Nanobody designs against a clan AA aspartic protease

Target, a clan AA aspartic protease from an Armatimonadota bacterium: MEGVVRKLQAVIGIPFSILGRPDIVIEFVVDTGFSGELLLPKEAVEILGLPYQIDVMSTLADGVSRRVALHKATISWNGELLDVGVLATGNRPLLGTALLADHRLEIEFDEDSIVHVY

Starting nanobody, numbered sequentially along the chain: QVQLVESGGGLVQAGGSLRLSCTASGRSISDYTMAWFRQAPGKEREFLATVYWGDDSTYYMDSVKGRFTISRDKGKNTVYLQMDSLKPEDTAVYYCTALDLTPDMPLYWGQGTQVTVSS

Here is the predicted structure of the unmutated complex.
Amino acid sequence: MEGVVRKLQAVIGIPFSILGRPDIVIEFVVDTGFSGELLLPKEAVEILGLPYQIDVMSTLADGVSRRVALHKATISWNGELLDVGVLATGNRPLLGTALLADHRLEIEFDEDSIVHVY
Amino acid sequence: QVQLVESGGGLVQAGGSLRLSCTASGRSISDYTMAWFRQAPGKEREFLATVYWGDDSTYYMDSVKGRFTISRDKGKNTVYLQMDSLKPEDTAVYYCTALDLTPDMPLYWGQGTQVTVSS
């Protein structure tokens, strides 16, 4: 699957499957410092109607553990439907290393360069 | 930057109806997923309903499903919340929001309109 470099950020569009409507594509910034699957701001998770699963403890870059709601989403990842966790926190869409496990991420940090995930 | 202005709030008796309007300027509402929230005094903000960009599909919280209807008129750049069968617990400030699905995922808020439902 492929993405694009914009403003020195690797951006990957991920199709979300929401029951009863056409898929929507959400653009995520790849963050290799994030160990989860996906992360969206709390209000975005609510507006998109992603079902709540459970609260988890999440430790962010500041080293502080916080209770954060984990939601469920069905996405298209490398041509296959996956059920993934979405942490309802932060202020931007992040794609973490749990979703990149067993993949090769290649990025050339030039504007409009292709991001590759094998 | 989109600017959102809510209107149509007021005092209504229980069982009554109101229609809220949210008029956008600066950008088209077609570029956003539009939603309504409310906040009662001393309570956290509560998500109510969404109308998705593109196809006008909708999503509602169970607490308002069947009583509230979100809709939009792209020609007037306006989103509506039709509220029927109002209850005293619906008393709150109602906020319109616009969610941009770009990588920064900005969320824009209106200033709110007060709805008061008397028993």
């Amino acid at each position: 699957m492929e993405g694009v470099v914009r403003k020195l950020q690797a951006v990957i569009g991920i199709p979300f499957s929401i029951l009863g409507r056409p898929d929507i594509v959400i653009e995520f910034v790849v963050d290799t410092g994030f160990s989860g699957e996906l992360l969206l701001p709390k209000e975005a998770v609510e507006i998109l109607g992603l079902p709540y699963q459970i609260d988890v403890m999440s430790t962010l870059a500041d080293g502080v553990s916080r209770r954060v709601a984990l939601h469920k989403a069905t996405i298209s990842w490398n041509g296959e439907l996956l059920d993934v966790g979405v942490l309802a926190t932060g202020n931007r869409p992040l794609l973490g290393t749990a979703l990149l496990a067993d993949h090769r991420l290649e990025i050339e940090f030039d504007e409009d360069s292709i991001v590759h995930v094998y | 930057q989109v600017q959102l202005v809510e209107s149509g709030g007021g005092l209504v008796q229980a069982g009554g109806s109101l229609r809220l309007s949210c008029t956008a300027s600066g950008r088209s509402i077609s570029d956003y997923t539009m939603a309504w929230f409310r906040q009662a005094p001393g309570k956290e903000r509560e998500f109510l309903a969404t109308v998705y960009w593109g196809d006008d599909s909708t999503y509602y919280m169970d607490s308002v499903k069947g009583r509230f209807t979100i809709s939009r008129d792209k020609g007037k750049n306006t989103v509506y919340l039709q509220m029927d069968s109002l209850k005293p617990e619906d008393t709150a400030v109602y906020y319109c929001t616009a969610l941009d699905l770009t990588p920064d995922m900005p969320l824009y808020w209106g200033q709110g309109t007060q709805v008061t439902v008397s028993s």

Every structure and effect described here comes from computer prediction rather than measurement.

1. Problem: Is the binder with swaps W53K, L99I, D104S and M105N a weaker or stronger partner for the target? Solution: Apparently neither, by prediction, so the starting design remains the parent. The binder gives up the contact of W53 with target I24, and of M105 with target L40, A44 and P93, while I99 keeps leucine's partners. Binder L101 meanwhile reaches target I24 and I26 and forms a backbone hydrogen bond with E27, which may offset the losses.

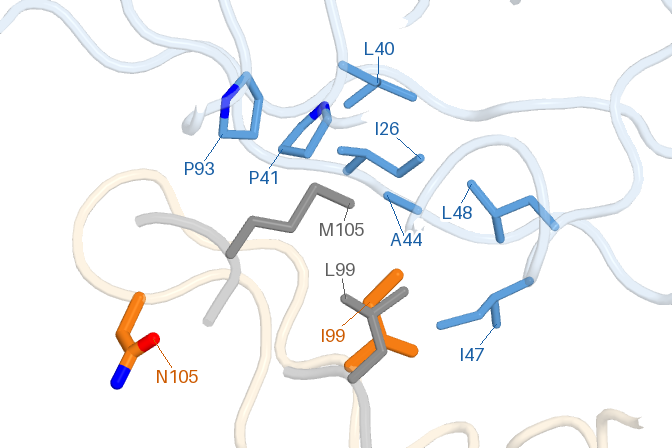
L99I and M105N near target L40, A44, I47 and P93, with old side chains gray, new ones orange and target residues blue. Dashes in these pictures mark polar contacts in a single prediction; a bond that most other predictions lack is treated as absent in the text.

2. Problem: Is it true, as a colleague suspects, that the D104E variant binds more poorly than the parent? Solution: No, predicted binding is comparable, and the parent stays. Binder D104 only grazes target N91, R92 and P93, and the longer glutamate finds no lasting partner. Binder M105 slips off target L40 and A44 without evident cost.

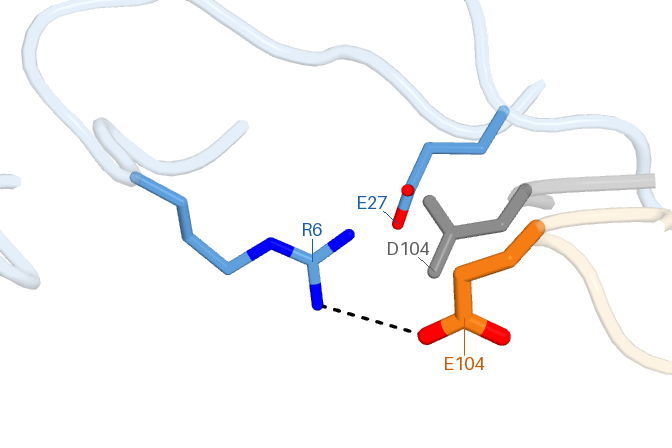
D104E with target R6 and E27, the old binder overlaid on the new pose.

3. Problem: Is the T33V variant a stronger binder than the parent? Solution: Yes, far stronger in the prediction, and it becomes the parent. Both threonine and valine at this CDR1 position lie against I47 on the target's helix. They are similar in shape, but valine has a methyl in place of the hydroxyl, which probably suits this nonpolar neighbour better. Binder L107 also joins in at target I47, and binder L101 reaches target I24.

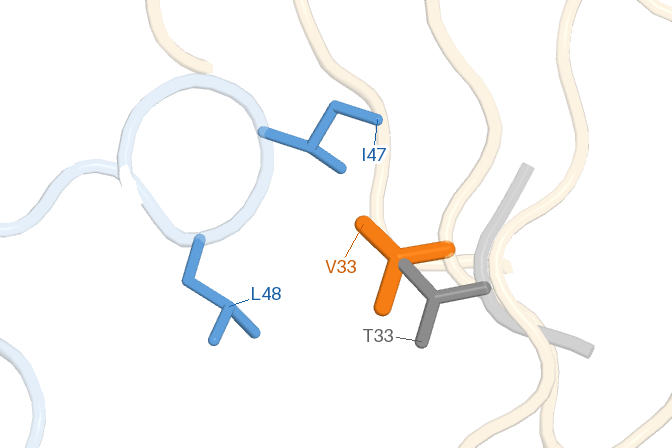
T33V beside target I47 and L48.

4. Problem: Is the combined effect of Y52N, Y59Q, L101E and D104L on affinity positive, negative or null? Solution: Strongly negative, as modelled, so the parent is kept. The variant has no reliable placement on the target, leaving only the old contacts to read. In the parent, Y52 meets target R21 and L48, Y59 meets target G49, L101 meets target I24, and D104 forms a salt bridge with target R92. Removing three large contacting side chains and a charge pair may be too much, but no single swap can be blamed.

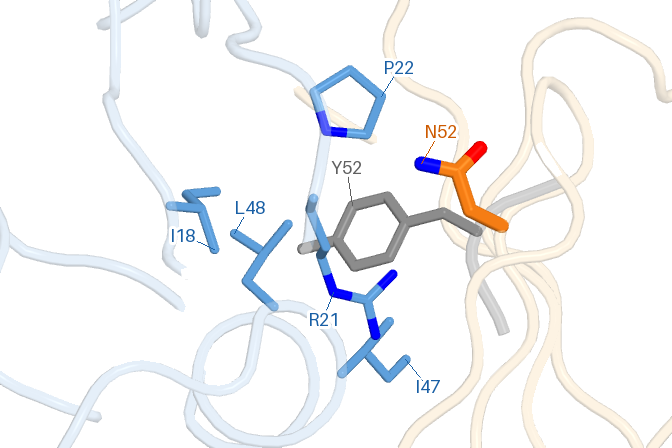
Y52N with target R21, P22, I47 and L48.

5. Problem: Do Y52V, P103S, D104E and M105D together favour binding or disfavour it? Solution: They are predicted to favour it, and all four pass into the new parent. Their own contacts do not explain this: each new residue only brushes the target, and Y52's hydrogen bond to target L48 and D104's salt bridge both go. The gain may lie elsewhere in CDR3, where L101 now touches target I26 and makes a backbone hydrogen bond with target E27, and binder T102 also meets E27. No one swap earns the credit.

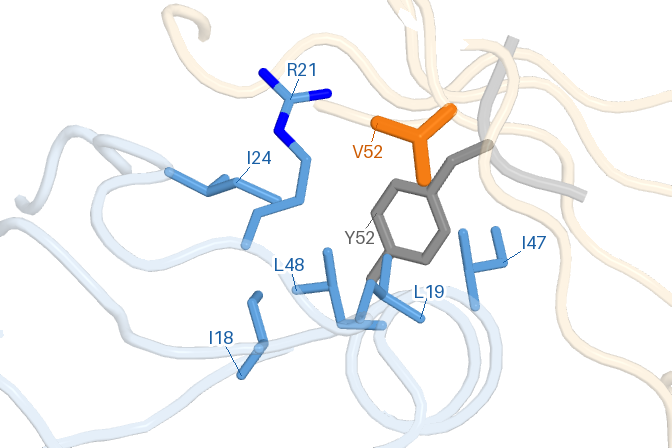
Y52V among target L19, R21, I24 and L48.

6. Problem: Is there any binding benefit from V52Y, L99I, L101F and L107M? Solution: None; the set is a predicted liability, and the parent stands. Binder F101 keeps the backbone bond to target E27 and adds target A44 and L48, but I99 loses L48. The restored Y52 lies against target P22 instead of its former partners, while M107 still meets target E43. Evidently a wider reach at one position does not guarantee a better fit overall.

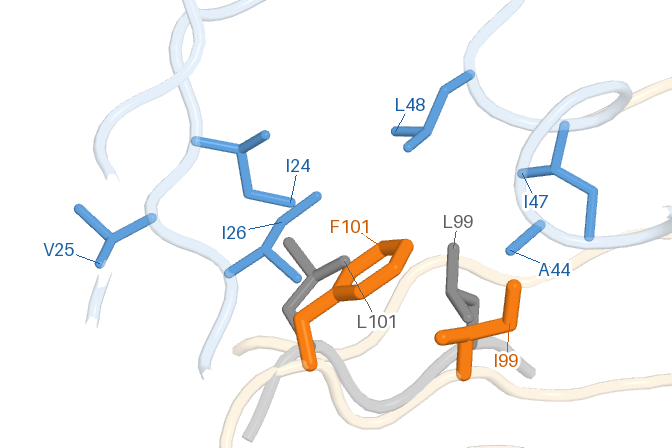
L101F and L99I near target I24, I26, A44, I47 and L48.

7. Problem: Is the D105M variant a weaker or stronger partner for the target? Solution: Stronger, the prediction suggests, and it takes over as parent. The binder's aspartate hardly reaches target N91, whereas methionine settles against target L40, P41 and P93, a nonpolar patch that should suit a flexible, uncharged chain. Binder S103 also gains target V11 and a backbone hydrogen bond to target E27. Design 5 may therefore have advanced despite its M105D swap.

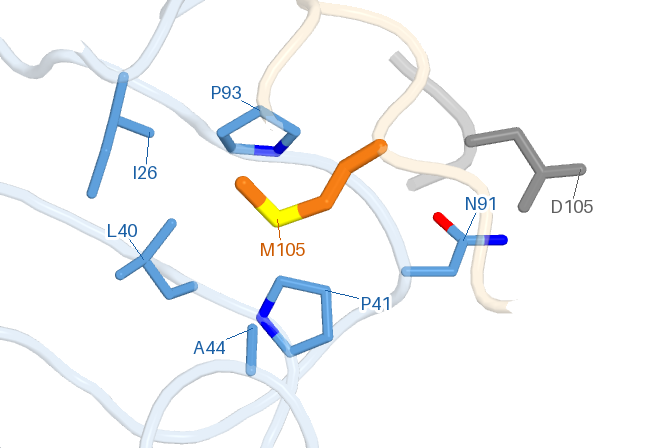
D105M with target L40, P41, N91 and P93.

8. Problem: Is my colleague right to think that T50S, G54L, Y59F and L101I together weaken binding? Solution: Yes, predicted binding is much poorer, and we keep the parent. Binder S50 preserves the hydrogen bond to target I47, but L54 finds no stable partner and F59 loses target L19. Binder I101 touches target I24 in place of I26 and L48, and lacks the backbone bond to E27. Binder W53 and D55 also lose their bonds to target R21. Weakened anchoring in both CDR2 and CDR3 plausibly accounts for the drop.

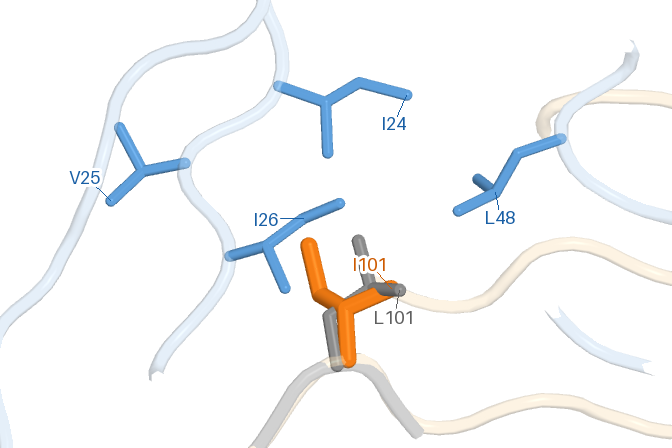
L101I beside target I24, V25, I26 and L48.

9. Problem: Is the variant with D55R, L99S, L101F and T102V a stronger binder than the parent? Solution: No, it is predicted to be far weaker, and is set aside. It yields no trustworthy pose. In the parent, D55 pairs with target R21, so arginine there might repel its old partner. Serine would also remove the hydrophobic bulk that binder L99 sets against target A44 and I47. Either could matter, but the four swaps cannot be separated.

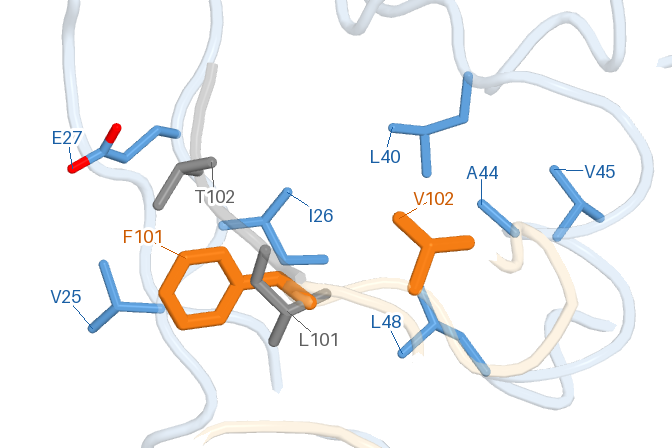
L101F and T102V near target I26, E27 and L48, with the variant overlaid on the parent's pose.

10. Problem: Is the effect of L99V on affinity positive, negative or null? Solution: Negative, as computed, so leucine stays. Binder L99 spans target A44 and I47, while valine, one carbon shorter, reaches only I47. Binder L107 loses its hold on that isoleucine too. The smaller side chain probably leaves the space against the helix underfilled.

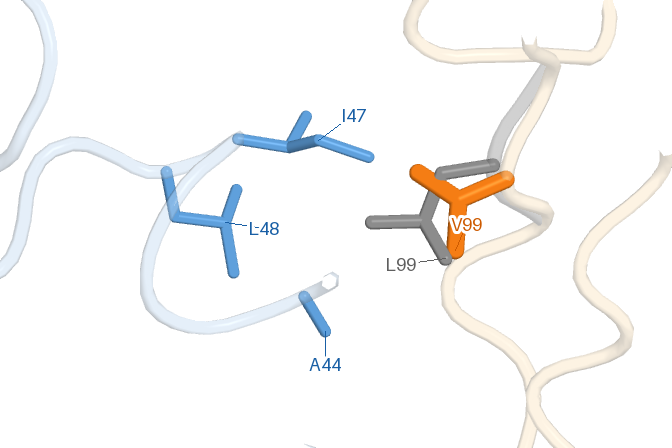
L99V facing target A44, I47 and L48.

11. Problem: Does V52L favour binding or disfavour it? Solution: Neither, it seems from the prediction, and the parent is unchanged. Binder V52 touches target L19 and R21, and leucine keeps L19 while trading R21 for I18. This target loop appears to accept either aliphatic side chain.

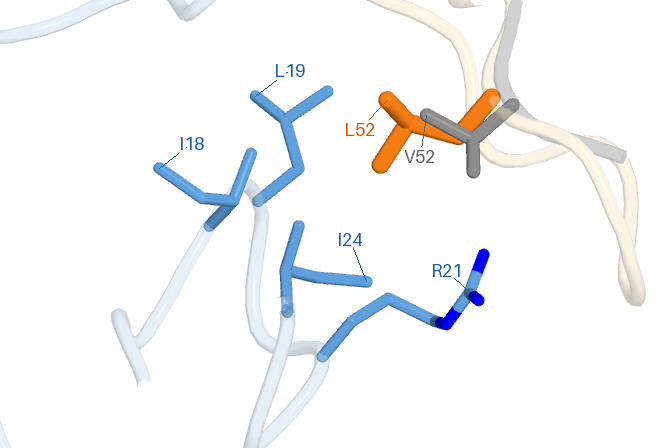
V52L with target I18, L19, R21 and I24.

12. Problem: Is there any binding benefit from S57T? Solution: No benefit and no harm is predicted, so serine is retained. Binder S57 hydrogen-bonds to the backbone of target L19. Threonine rests against that residue instead, and binder V52 loses touch with it. The exchange seems to come out even.

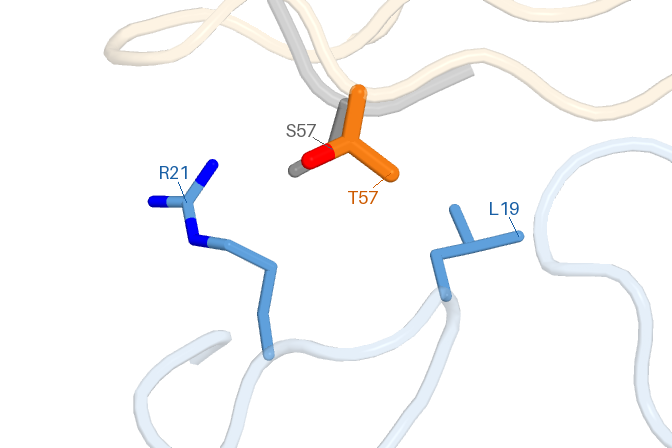
S57T beside target L19 and R21.

13. Problem: Is the variant with W53L, L101F, T102S and M105N a weaker or stronger partner? Solution: Weaker, as modelled, and the parent holds. Binder N105 makes no consistent contact where methionine covers target L40, P41 and P93. Binder F101 keeps the backbone bond to target E27 but trades L48 for I24, and S102 stays peripheral. In CDR2, both bonds to target R21 disappear, as does T50's bond to target I47. The cost may be shared among these losses.

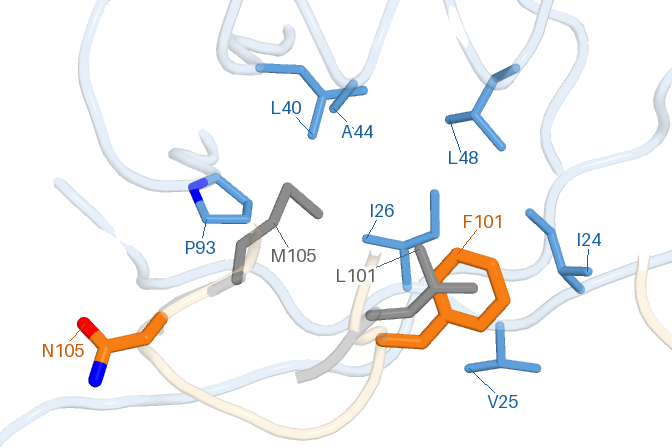
L101F and M105N among target I24, I26, L40, L48 and P93.

14. Problem: Is it true, as a colleague believes, that L99Y binds more poorly than the parent? Solution: Yes, far more poorly by prediction, so it is not carried forward. Tyrosine still touches target A44 and I47, but over in CDR2, V52 loses target L19, and W53 and D55 lose their bonds to target R21. The bulky ring may push the binder out of its seat. Taken with L99V, this suggests a space closely matched to leucine.

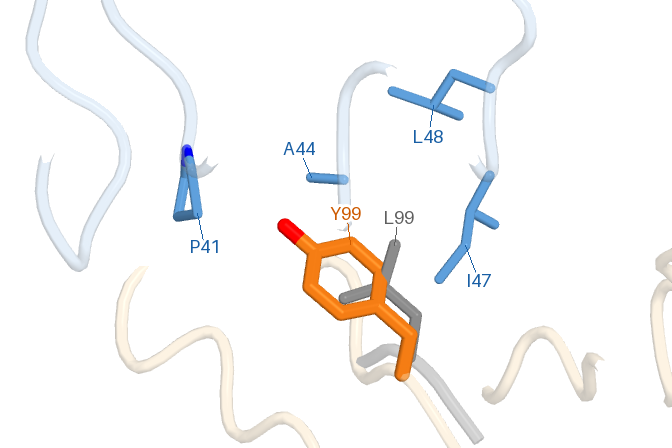
L99Y with target P41, A44, I47 and L48.

15. Problem: Is the V52D variant a stronger binder than the parent? Solution: No, it is predicted to be weaker, and valine remains. Binder D52 forms a salt bridge with target R21 and touches P22, but gives up valine's contact with L19. Binder D55 loses its own bridge to R21, and the hydrogen bonds from binder T50 and W53 go as well. The new charge seems to compete for an arginine that already has a partner.

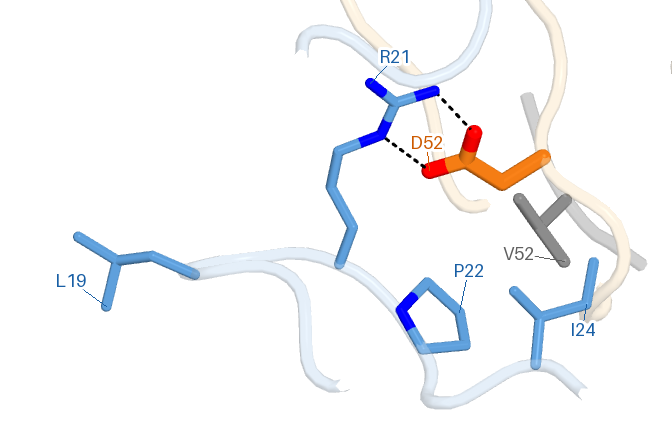
V52D near target L19, R21, P22 and I24.

16. Problem: Is the effect of D55S, Y59M, T97I and T102R on affinity positive, negative or null? Solution: Negative in the prediction, leaving the parent in place. Binder R102 gains a salt bridge with target E27 but sits near the like-charged target R6. Binder S55 cannot keep the bridge to target R21, M59 loses target L19, and I97 remains marginal. The pose shifts and the hydrogen bonds from binder T50 and W53 are lost, which the new charge pair apparently cannot repay.

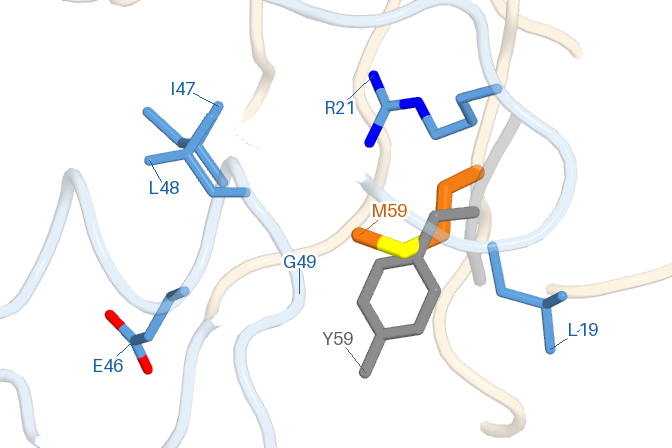
Y59M with target L19, R21, I47 and G49.

17. Problem: Does S103D favour binding or disfavour it? Solution: Neither, as computed, so the parent keeps its serine. Like serine, the binder's aspartate touches target V11 and makes a backbone hydrogen bond to target E27. It adds salt bridges with target R6 and R92, but also brings negative charge close to E27. That repulsion, along with the cost of shedding water, may cancel the attraction.

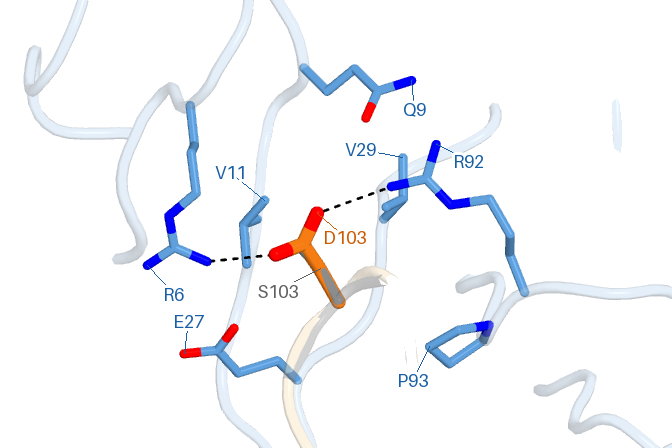
S103D among target R6, V11, E27 and R92.

The best overall is design 7, which differs from the start by T33V, Y52V, P103S and D104E. It has a confidently modelled interface and is predicted to bind far better than the starting nanobody.

Its sequence: QVQLVESGGGLVQAGGSLRLSCTASGRSISDYVMAWFRQAPGKEREFLATVVWGDDSTYYMDSVKGRFTISRDKGKNTVYLQMDSLKPEDTAVYYCTALDLTSEMPLYWGQGTQVTVSS

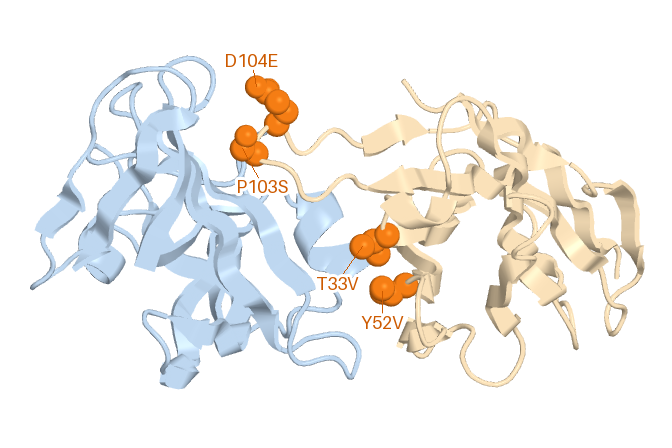
The whole final complex, with the target pale blue, the binder pale orange and side chains that differ from the start as orange spheres.

What, then, does this target want? The predictions favour nonpolar cover for its helix, above all I47, which is surrounded by binder V33, A35, F37, F47, T50, L99 and L107. Valine at 33 gives the largest gain traced to one swap. Position 99 prefers leucine to the smaller valine or the bulkier tyrosine.

Elsewhere in CDR3, the predictions favour methionine over aspartate at 105, against target L40, P41 and P93. Binder L101 covers target I26 and L48 and, with S103, makes backbone hydrogen bonds to the strand at E27. Every design replacing L101 fares worse, though none changes it alone.

In CDR2, they favour valine or leucine at 52, beside target L19, with the D55 salt bridge and W53 backbone bond to target R21 intact. Binder positions 57, 103 and 104 tolerate the modest changes tried singly. Avoid swaps that unseat CDR2, and do not count on added charges: the new salt bridges from binder positions 52, 102 and 103 come with no predicted gain.